Student: The target is the flagellar protein FliJ from Planctomycetaceae: MKKFQFQFESVLKMRCHKRGLCRQLLGEVIQTDQRLKQQKRNLEELRTKQFQEIRIRQSKGAVDIDGTSSLRFYAGQLQAQIQTLIANRKIVEKQIHACRQALASAEQEVKAMEKLSDKHREQFLYEQNKRESFELEETWAATQQMRVLR

The starting design is a 74-residue minibinder: DDDDDDDDDFEDEMEEIEARAERSKSKFSRIQAAVEILQFISKFEKKAEDNRGNEDAVRIFRRFLEVLEFLLRR

Here is the predicted structure of the unmutated complex.
């Protein structure tokens, strides 16, 4: 048998598959966090525009109680949505942490199995080279013995 | 850690997580279920290492990877 076969190949394949799924999940969670971050910025910008509009109406001295009340109600709704996004981002931050820990562990497991495979390959090649050297010595000795007998 | 999986009934808990994810149509809930499965796999792997040579452990681990892959599929 001249071909190296790693006896834990199925375990290595499973660990590589797990690593791939960890990478995919981490990417999904990070993408979700970026979306929530952008949504929060958009709402904060809208809230700033509402406060600017309220200041403009107040500086002109116009008394439009219904119009100003509608703007303040809308700003309150934006604030509530911003608080919801803050809470959701805290959940996603925990998810990112969990995924990074799992990915780090999965990468270490794959590296350990790859090191074991390399070590077994080196031992296999060493034993193969040792066997081939021994067979060459036997052939040479047998050839020398035949020459002497002749 | 004191957790409720001492009796090795991992398949039932996995099916509950999968069922919750299937009831939800939201991507947020599906991702949360995937994170739960991933953490569950890590806990199970530690138990499997303590009981090396258990063929049931390999079968259960493969099942977890299948469920995780399904949850991440579009």
């Amino acid at each position: 048998m001249k071909k190296f076969q790693f006896q834990f190949e199925s375990v290595l394949k499973m660990r590589c598959h797990k690593r791939g799924l960890c990478r995919q999940l981490l990417g999904e969670v990070i993408q979700t966090d970026q979306r929530l971050k952008q949504q929060k910025r958009n709402l904060e910008e809208l809230r700033t525009k509402q406060f600017q509009e309220i200041r403009i109406r107040q500086s002109k001295g116009a008394v439009d109680i219904d119009g100003t009340s509608s703007l303040r109600f809308y700003a309150g709704q934006l604030q509530a949505q911003i608080q919801t996004l803050i809470a959701n981002r805290k959940i996603v931050e925990k998810q990112i942490h969990a995924c990074r820990q799992a990915l780090a562990s999965a990468e270490q497991e794959v590296k350990a199995m790859e090191k074991l495979s390399d070590k077994h390959r080196e031992q296999f090649l060493y034993e193969q080279n040792k066997r081939e050297s021994f067979e060459l010595e036997e052939t040479w000795a047998a050839t020398q013995q035949m020459r002497v007998l002749r | 850690d004191d957790d409720d999986d001492d009796d090795d009934d991992f398949e039932d808990e996995m099916e509950e997580i999968e069922a919750r994810a299937e009831r939800s149509k939201s991507k947020f809930s599906r991702i949360q279920a995937a994170v739960e499965i991933l953490q569950f796999i890590s806990k199970f792997e530690k138990k499997a290492e303590d009981n090396r040579g258990n063929e049931d452990a390999v079968r259960i681990f493969r099942r977890f990877l299948e469920v995780l892959e399904f949850l991440l599929r579009r």

Where do they meet?

Tutor: The binder's second and third helices lie against a mostly helical site, roughly target residues 8–35 and 88–109. It mixes hydrophobic side chains, including Met14, Leu21 and Leu25, with charged ones such as Lys18 and Glu109. All structures and binding outcomes here are computed, not measured. Each round mutates the parent, the best binder so far.

Student: Imagine Leu38→Pro, Glu45→Asp and Phe61→Met. Leu38 contacts target Cys22, Leu25, Cys99 and Ala102, Glu45 pairs with target Lys18, and Phe61 meets target Met14 and Lys18. How would affinity compare?

Tutor: Predicted affinity is far lower, and no reliable pose emerges. Proline probably disrupts the second helix, though the mutations are not tested separately.

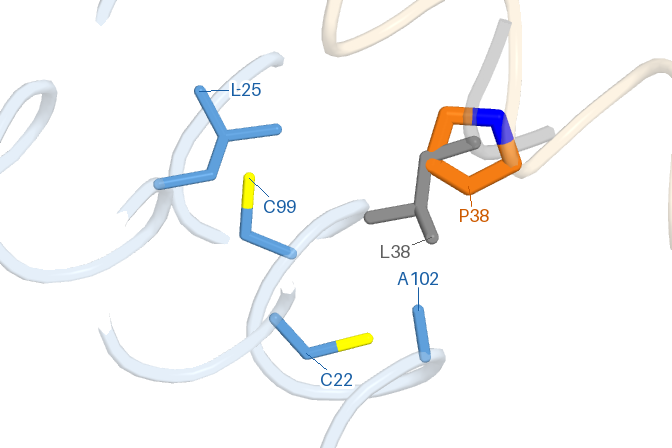
Leu38→Pro overlaid on the parent's pose near target Cys22, Leu25, Cys99 and Ala102, with old side chains gray, new ones orange and target residues blue. These views use one predicted model apiece and draw its polar contacts as dashes; the discussion ignores those that don't recur across predictions.

Student: Does Ile41→Thr with Leu68→Lys and Glu69→Lys lose affinity? Ile41 grazes target Lys18, and the others rest on target Leu21.

Tutor: Yes, predicted affinity falls. Lys68 still reaches target Leu21, but Thr41 and Lys69 make no lasting contact. Lysine may be a poor cover for that hydrophobic patch.

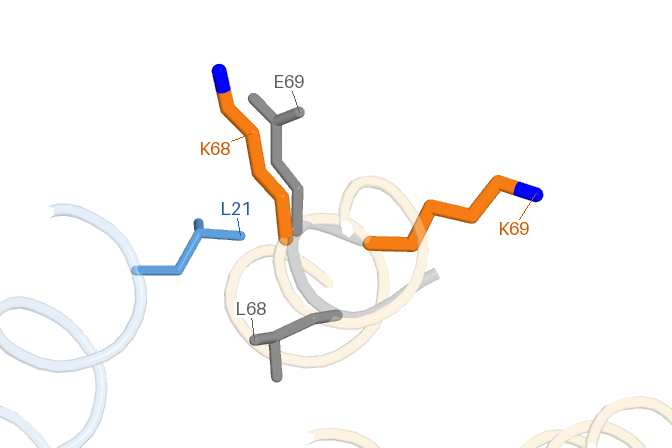
Leu68→Lys and Glu69→Lys beside target Leu21.

Student: Would Ile31→Val and Leu38→Ile tighten or loosen the binder's grip? Ile31 leans on target Glu28, and Leu38 spans both target helices.

Tutor: They are predicted to loosen it. Val31 only brushes the target, and Ile38 keeps just target Leu25. Isoleucine branches close to the backbone and may lack leucine's reach.

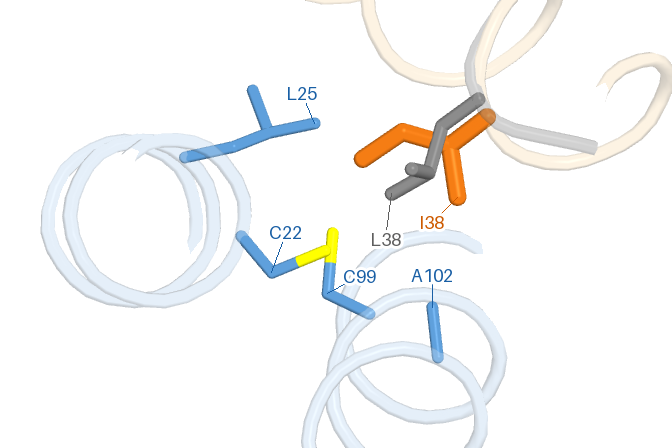
Leu38→Ile among target Cys22, Leu25, Cys99 and Ala102.

Student: Does Phe28→Asn with Glu69→Asn outperform the parent? Phe28 covers target Ile91 and Val92, and Glu69 touches target Leu21.

Tutor: No, it is predicted to underperform. Asn69 keeps its contact, but Asn28 loses hold, probably being too small and polar to replace the ring.

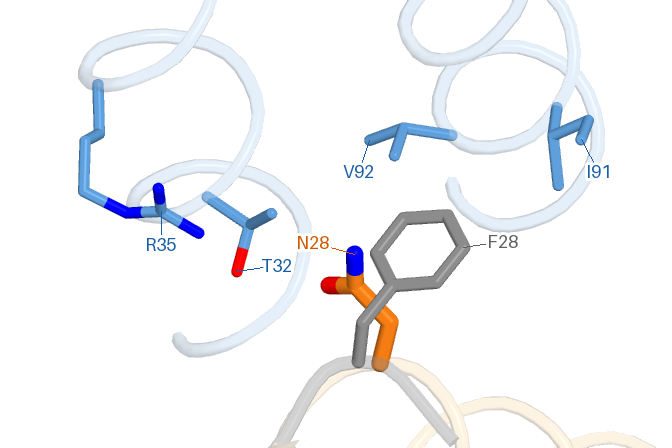
Phe28→Asn near target Ile91 and Val92.

Student: How would Glu45→Gln with Leu72→Ile compare? Glu45 forms a salt bridge with target Lys18 but sits near target Glu109. Leu72 contacts target Leu21, Gln24 and Leu25, with a backbone hydrogen bond to that glutamine.

Tutor: Predicted affinity is higher, so this becomes the parent. Gln45 hydrogen-bonds to both target Lys18 and Glu109, while Ile72 retains the leucine contacts. A neutral amide plausibly removes repulsion while serving both charges, though either mutation could contribute.

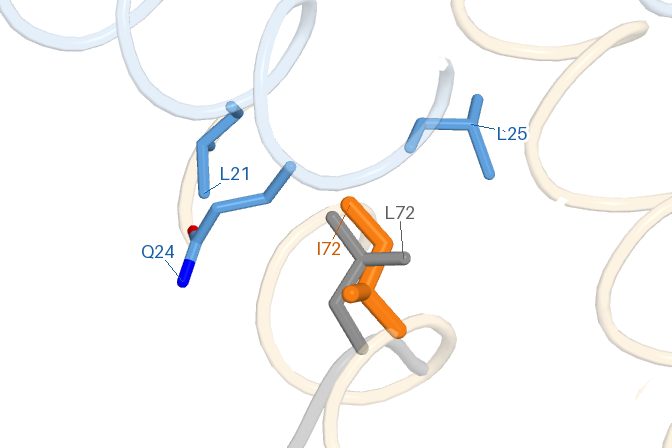
Leu72→Ile beside target Leu21, Gln24 and Leu25.

Student: Do Ile41→Glu, Ser42→Asp, Arg62→Ser and Glu69→Met cost affinity? Ile41 and Ser42 skim target Lys18, Arg62 skims target Met14, and Glu69 touches target Leu21.

Tutor: Yes, affinity is predicted to drop. Glu41 pairs with target Lys18 and Met69 adds target His17, but Asp42 lies near target Glu109 and Gln45 loses its hydrogen bonds. The added acids may together unsettle that polar network.

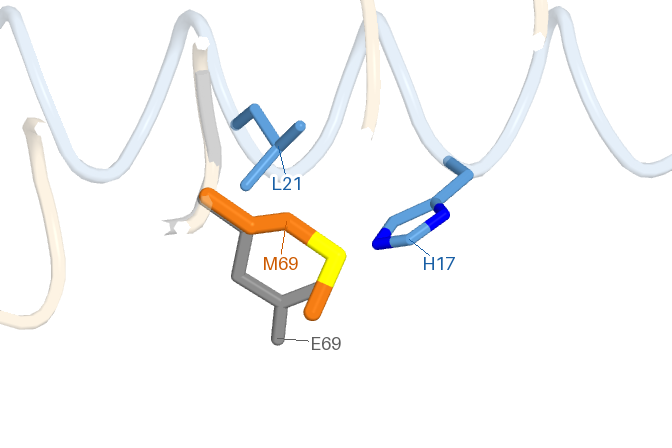
Glu69→Met beside target His17 and Leu21.

Student: Would Ser26→Thr, Ile31→Val, Val35→Ile and Ser42→Asp help or hurt? Ser26 has no steady partner, Ile31 now just grazes target Leu25, Val29, Thr32 and Gln95, Val35 contacts target Gln95, and Ser42 skims target Lys18.

Tutor: They help predicted binding, and all carry forward. Val31 settles against target Leu25, Val29 and Gln95, and Ile35 extends to target Ala98 and Cys99. Closer packing may outweigh Asp42's proximity to target Glu109. Val31 and Asp42 both appeared in unfavorable rounds, so context seems to matter.

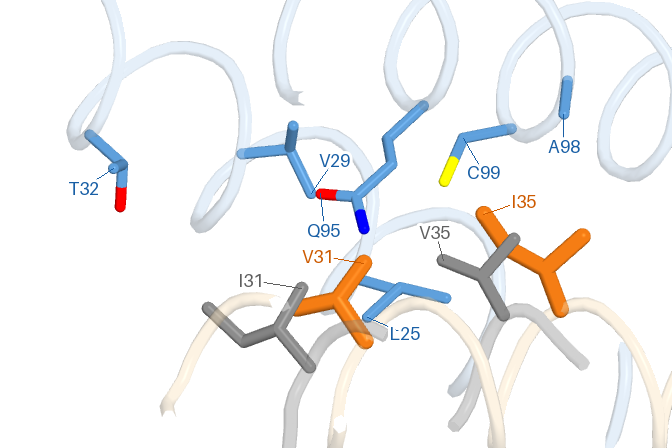
Val35→Ile and Ile31→Val among target Leu25, Val29, Gln95, Ala98 and Cys99.

Student: Do Leu38→Ile, Val58→Glu and Arg62→Gln beat this parent? Leu38 now contacts target Lys18 and Cys22, Val58 covers target Ser10 and Val11, and Arg62 grazes target Met14.

Tutor: No, modelled binding is weaker. Ile38 keeps only target Cys22, while Glu58 and Gln62 scarcely reach the target. Lost packing at 38 and 58 is the likely cost.

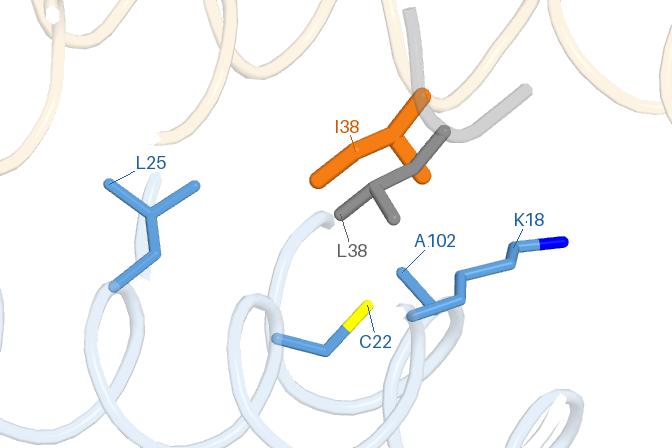
Leu38→Ile near target Lys18, Cys22, Leu25 and Ala102.

Student: Picture Ala48→Ile, Asp50→Ile and Phe61→Trp. Only Phe61 reaches the target, lightly, at its Met14. What happens to affinity?

Tutor: It is predicted to rise, making this the parent. Trp61 rests against target Met14, and Leu38 regains target Ala102. The larger ring probably fills space better, although the isoleucines, which make no steady contact, might help indirectly.

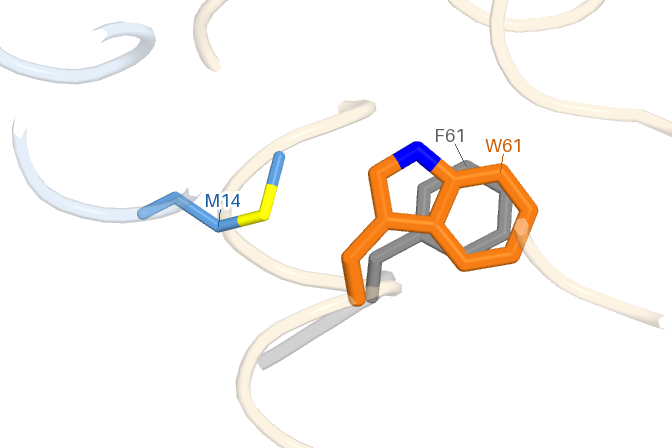
Phe61→Trp beside target Met14.

Student: Does Ala34→Glu with Ile72→Tyr weaken binding? Both original residues contact target Leu25, and Ile72 also meets target Leu21 and Gln24.

Tutor: Yes, the predicted loss is large, with no dependable pose. A charge beside target Leu25, a bulky ring in a snug spot, or both could be responsible.

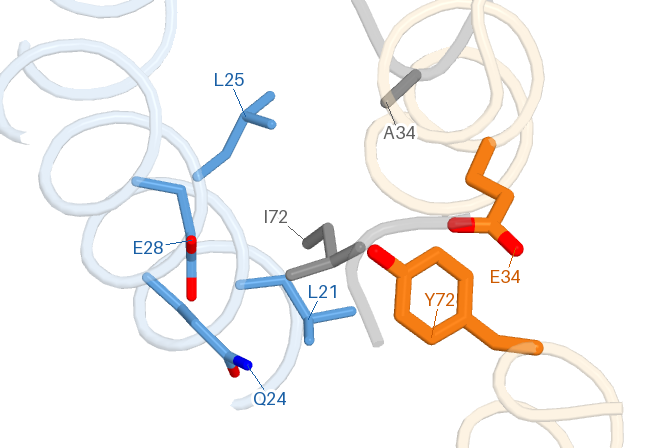
Ile72→Tyr and Ala34→Glu overlaid on the parent's pose near target Leu21, Gln24, Leu25 and Glu28.

Student: Would Phe28→Tyr, Asn51→Glu and Arg73→Asn be better or worse? Phe28 contacts target Asn88 and Val92, with a backbone hydrogen bond to target Gln95. Asn51 has no steady partner, and Arg73 brushes target Gln24.

Tutor: Neither, by prediction, so the parent stays. Tyr28 preserves the ring's contacts, and Asn73 hydrogen-bonds to target Gln24, perhaps too near the edge to matter.

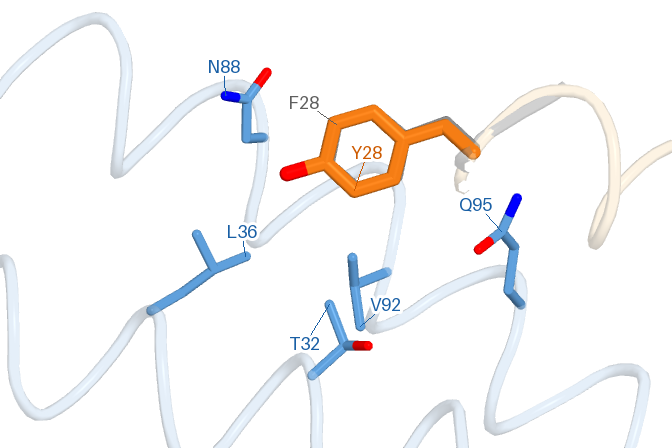
Phe28→Tyr near target Asn88, Val92 and Gln95.

Student: Does Arg20→Lys with Phe28→Tyr outperform the parent? Arg20 lies off the interface, and Phe28 sits as before.

Tutor: No, they are predicted to perform alike, and the parent stays. Tyr28 adds a hydrogen bond to target Asn88, but that may merely replace one to water.

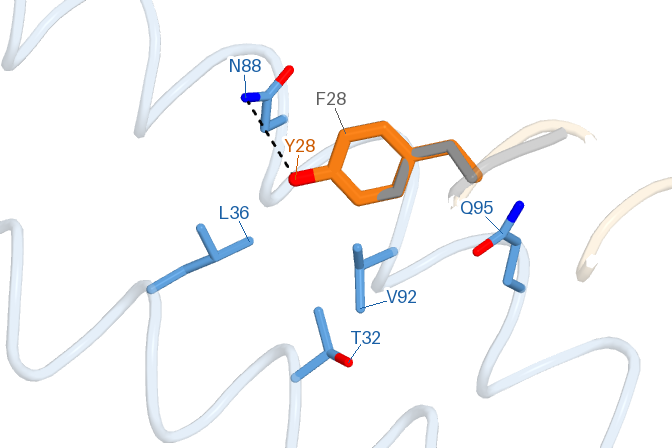
Phe28→Tyr beside target Thr32, Asn88, Val92 and Gln95.

Student: How would Phe28→Leu, Ile35→Gln, Arg62→Met and Ile72→Tyr compare? Phe28 and Ile35 contact the target's Asn88–Cys99 stretch, Arg62 skims target Ser10, Lys13 and Met14, and Ile72 covers target Leu21, Gln24 and Leu25.

Tutor: Predicted affinity is far lower, without a trustworthy pose. Tyr72 is again suspect, but several hydrophobic anchors change together, so the cause is unresolved.

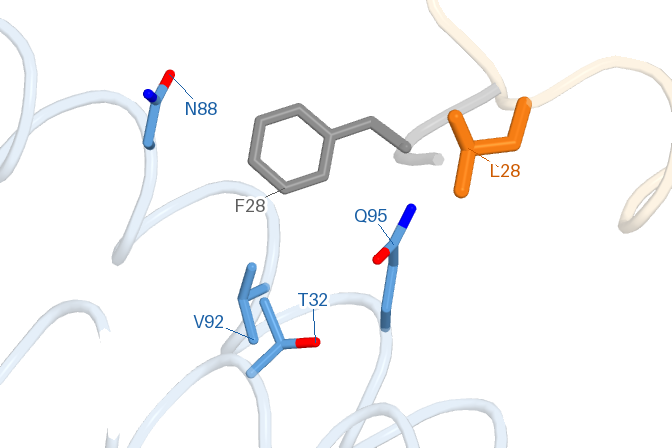
Phe28→Leu overlaid on the parent's pose near target Asn88, Val92 and Gln95.

Student: Is affinity lost with Phe28→Tyr, Ile35→Leu, Ile41→Glu and Arg62→Asn? Phe28 and Ile35 meet target Val92 and Gln95 respectively, Ile41 grazes target Lys18, and Arg62 grazes target Met14.

Tutor: Yes, predicted affinity falls sharply. Tyr28 keeps only its backbone bond, and Leu35 loses target Gln95. Asn62 gains packing on target Met14, and Glu41 pairs with target Lys18, which again loses its bond to binder Gln45. Tyr28 was tolerated earlier, so Leu35 and Glu41 seem likelier causes.

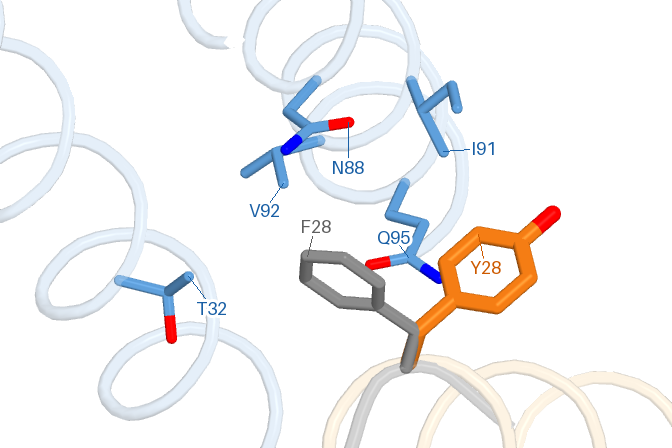
Phe28→Tyr near target Asn88, Ile91, Val92 and Gln95.

Student: Would Arg52→Asn and Val58→Glu improve or worsen binding? Arg52 has no steady partner, and Val58 covers target Ser10, Val11 and Met14.

Tutor: Predicted binding is much worse. Asn52 hydrogen-bonds to target Ser10 and the backbone of target Gln7, but Glu58 disengages and binder Asn54 leaves target Phe8 and Val11. A carboxylate probably suits this largely nonpolar patch poorly.

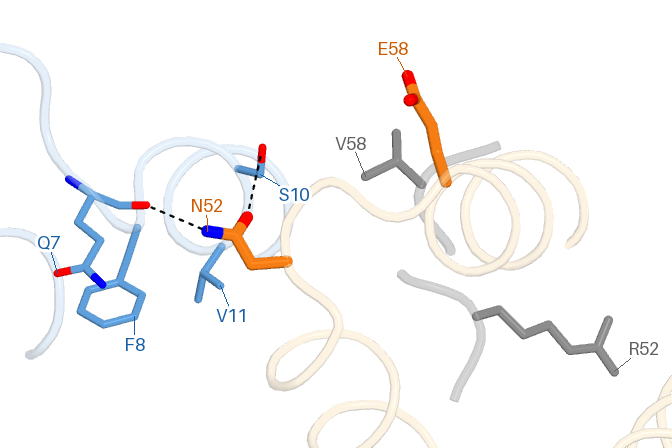
Arg52→Asn and Val58→Glu near target Gln7, Phe8, Ser10 and Val11.

Student: Do Phe28→Tyr, Gln32→Asp and Val58→Glu outperform the parent? Gln32 brushes target Gln95, while Phe28 and Val58 sit as before.

Tutor: No, they are predicted to underperform. Tyr28 holds its contacts and Asp32 hydrogen-bonds to target Gln95, but Glu58 only grazes target Met14. Every variant carrying Glu58 ranks lower, which implicates it without isolating it.

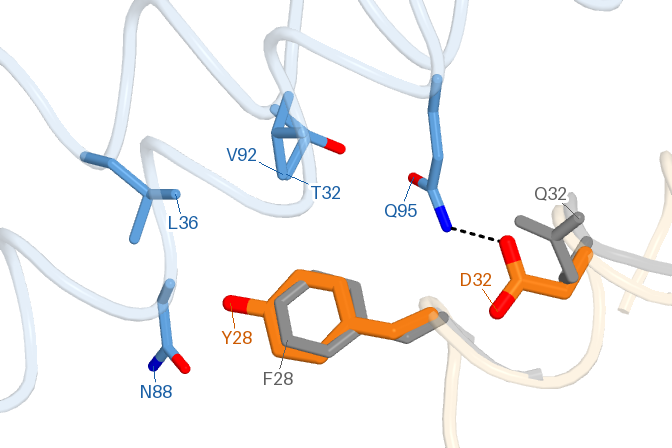
Phe28→Tyr and Gln32→Asp near target Asn88, Val92 and Gln95.

Student: Which design comes out best?

Tutor: The parent from round nine, predicted to bind far better than the start, with a confidently modelled interface. It carries Ser26→Thr, Ile31→Val, Val35→Ile, Ser42→Asp, Glu45→Gln, Ala48→Ile, Asp50→Ile, Phe61→Trp and Leu72→Ile.

Its sequence is: DDDDDDDDDFEDEMEEIEARAERSKTKFSRVQAAIEILQFIDKFQKKIEINRGNEDAVRIWRRFLEVLEFLIRR

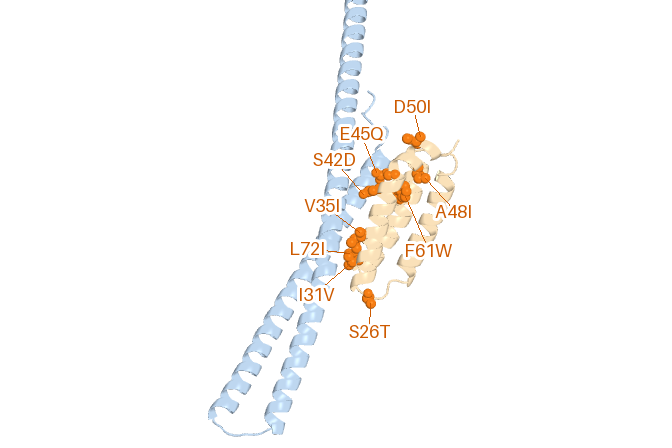
The whole final complex, with the target pale blue, the binder pale orange and side chains that differ from the start as orange spheres.

Student: So what does this target want from a binder?

Tutor: The predictions favor closely fitted hydrophobic side chains along both contacting helices. On the second helix, that means phenylalanine or tyrosine at 28 against target Val92, small Val31 and Ala34 against target Leu25, Ile35 against target Gln95, Ala98 and Cys99, and Leu38 reaching target Cys22 and Ala102. On the third, it means Val58 and Trp61 around target Val11 and Met14, with Leu65, Leu68 and Ile72 over target Leu21. Between target Lys18 and Glu109, they favor neutral glutamine at binder position 45.

They disfavor variants with proline or isoleucine at 38, asparagine at 28, tyrosine at 72, glutamate at 34, 41 or 58, or lysines at 68 and 69, although each came with other mutations. In these models, an extra hydrogen bond or salt bridge seldom makes up for lost packing.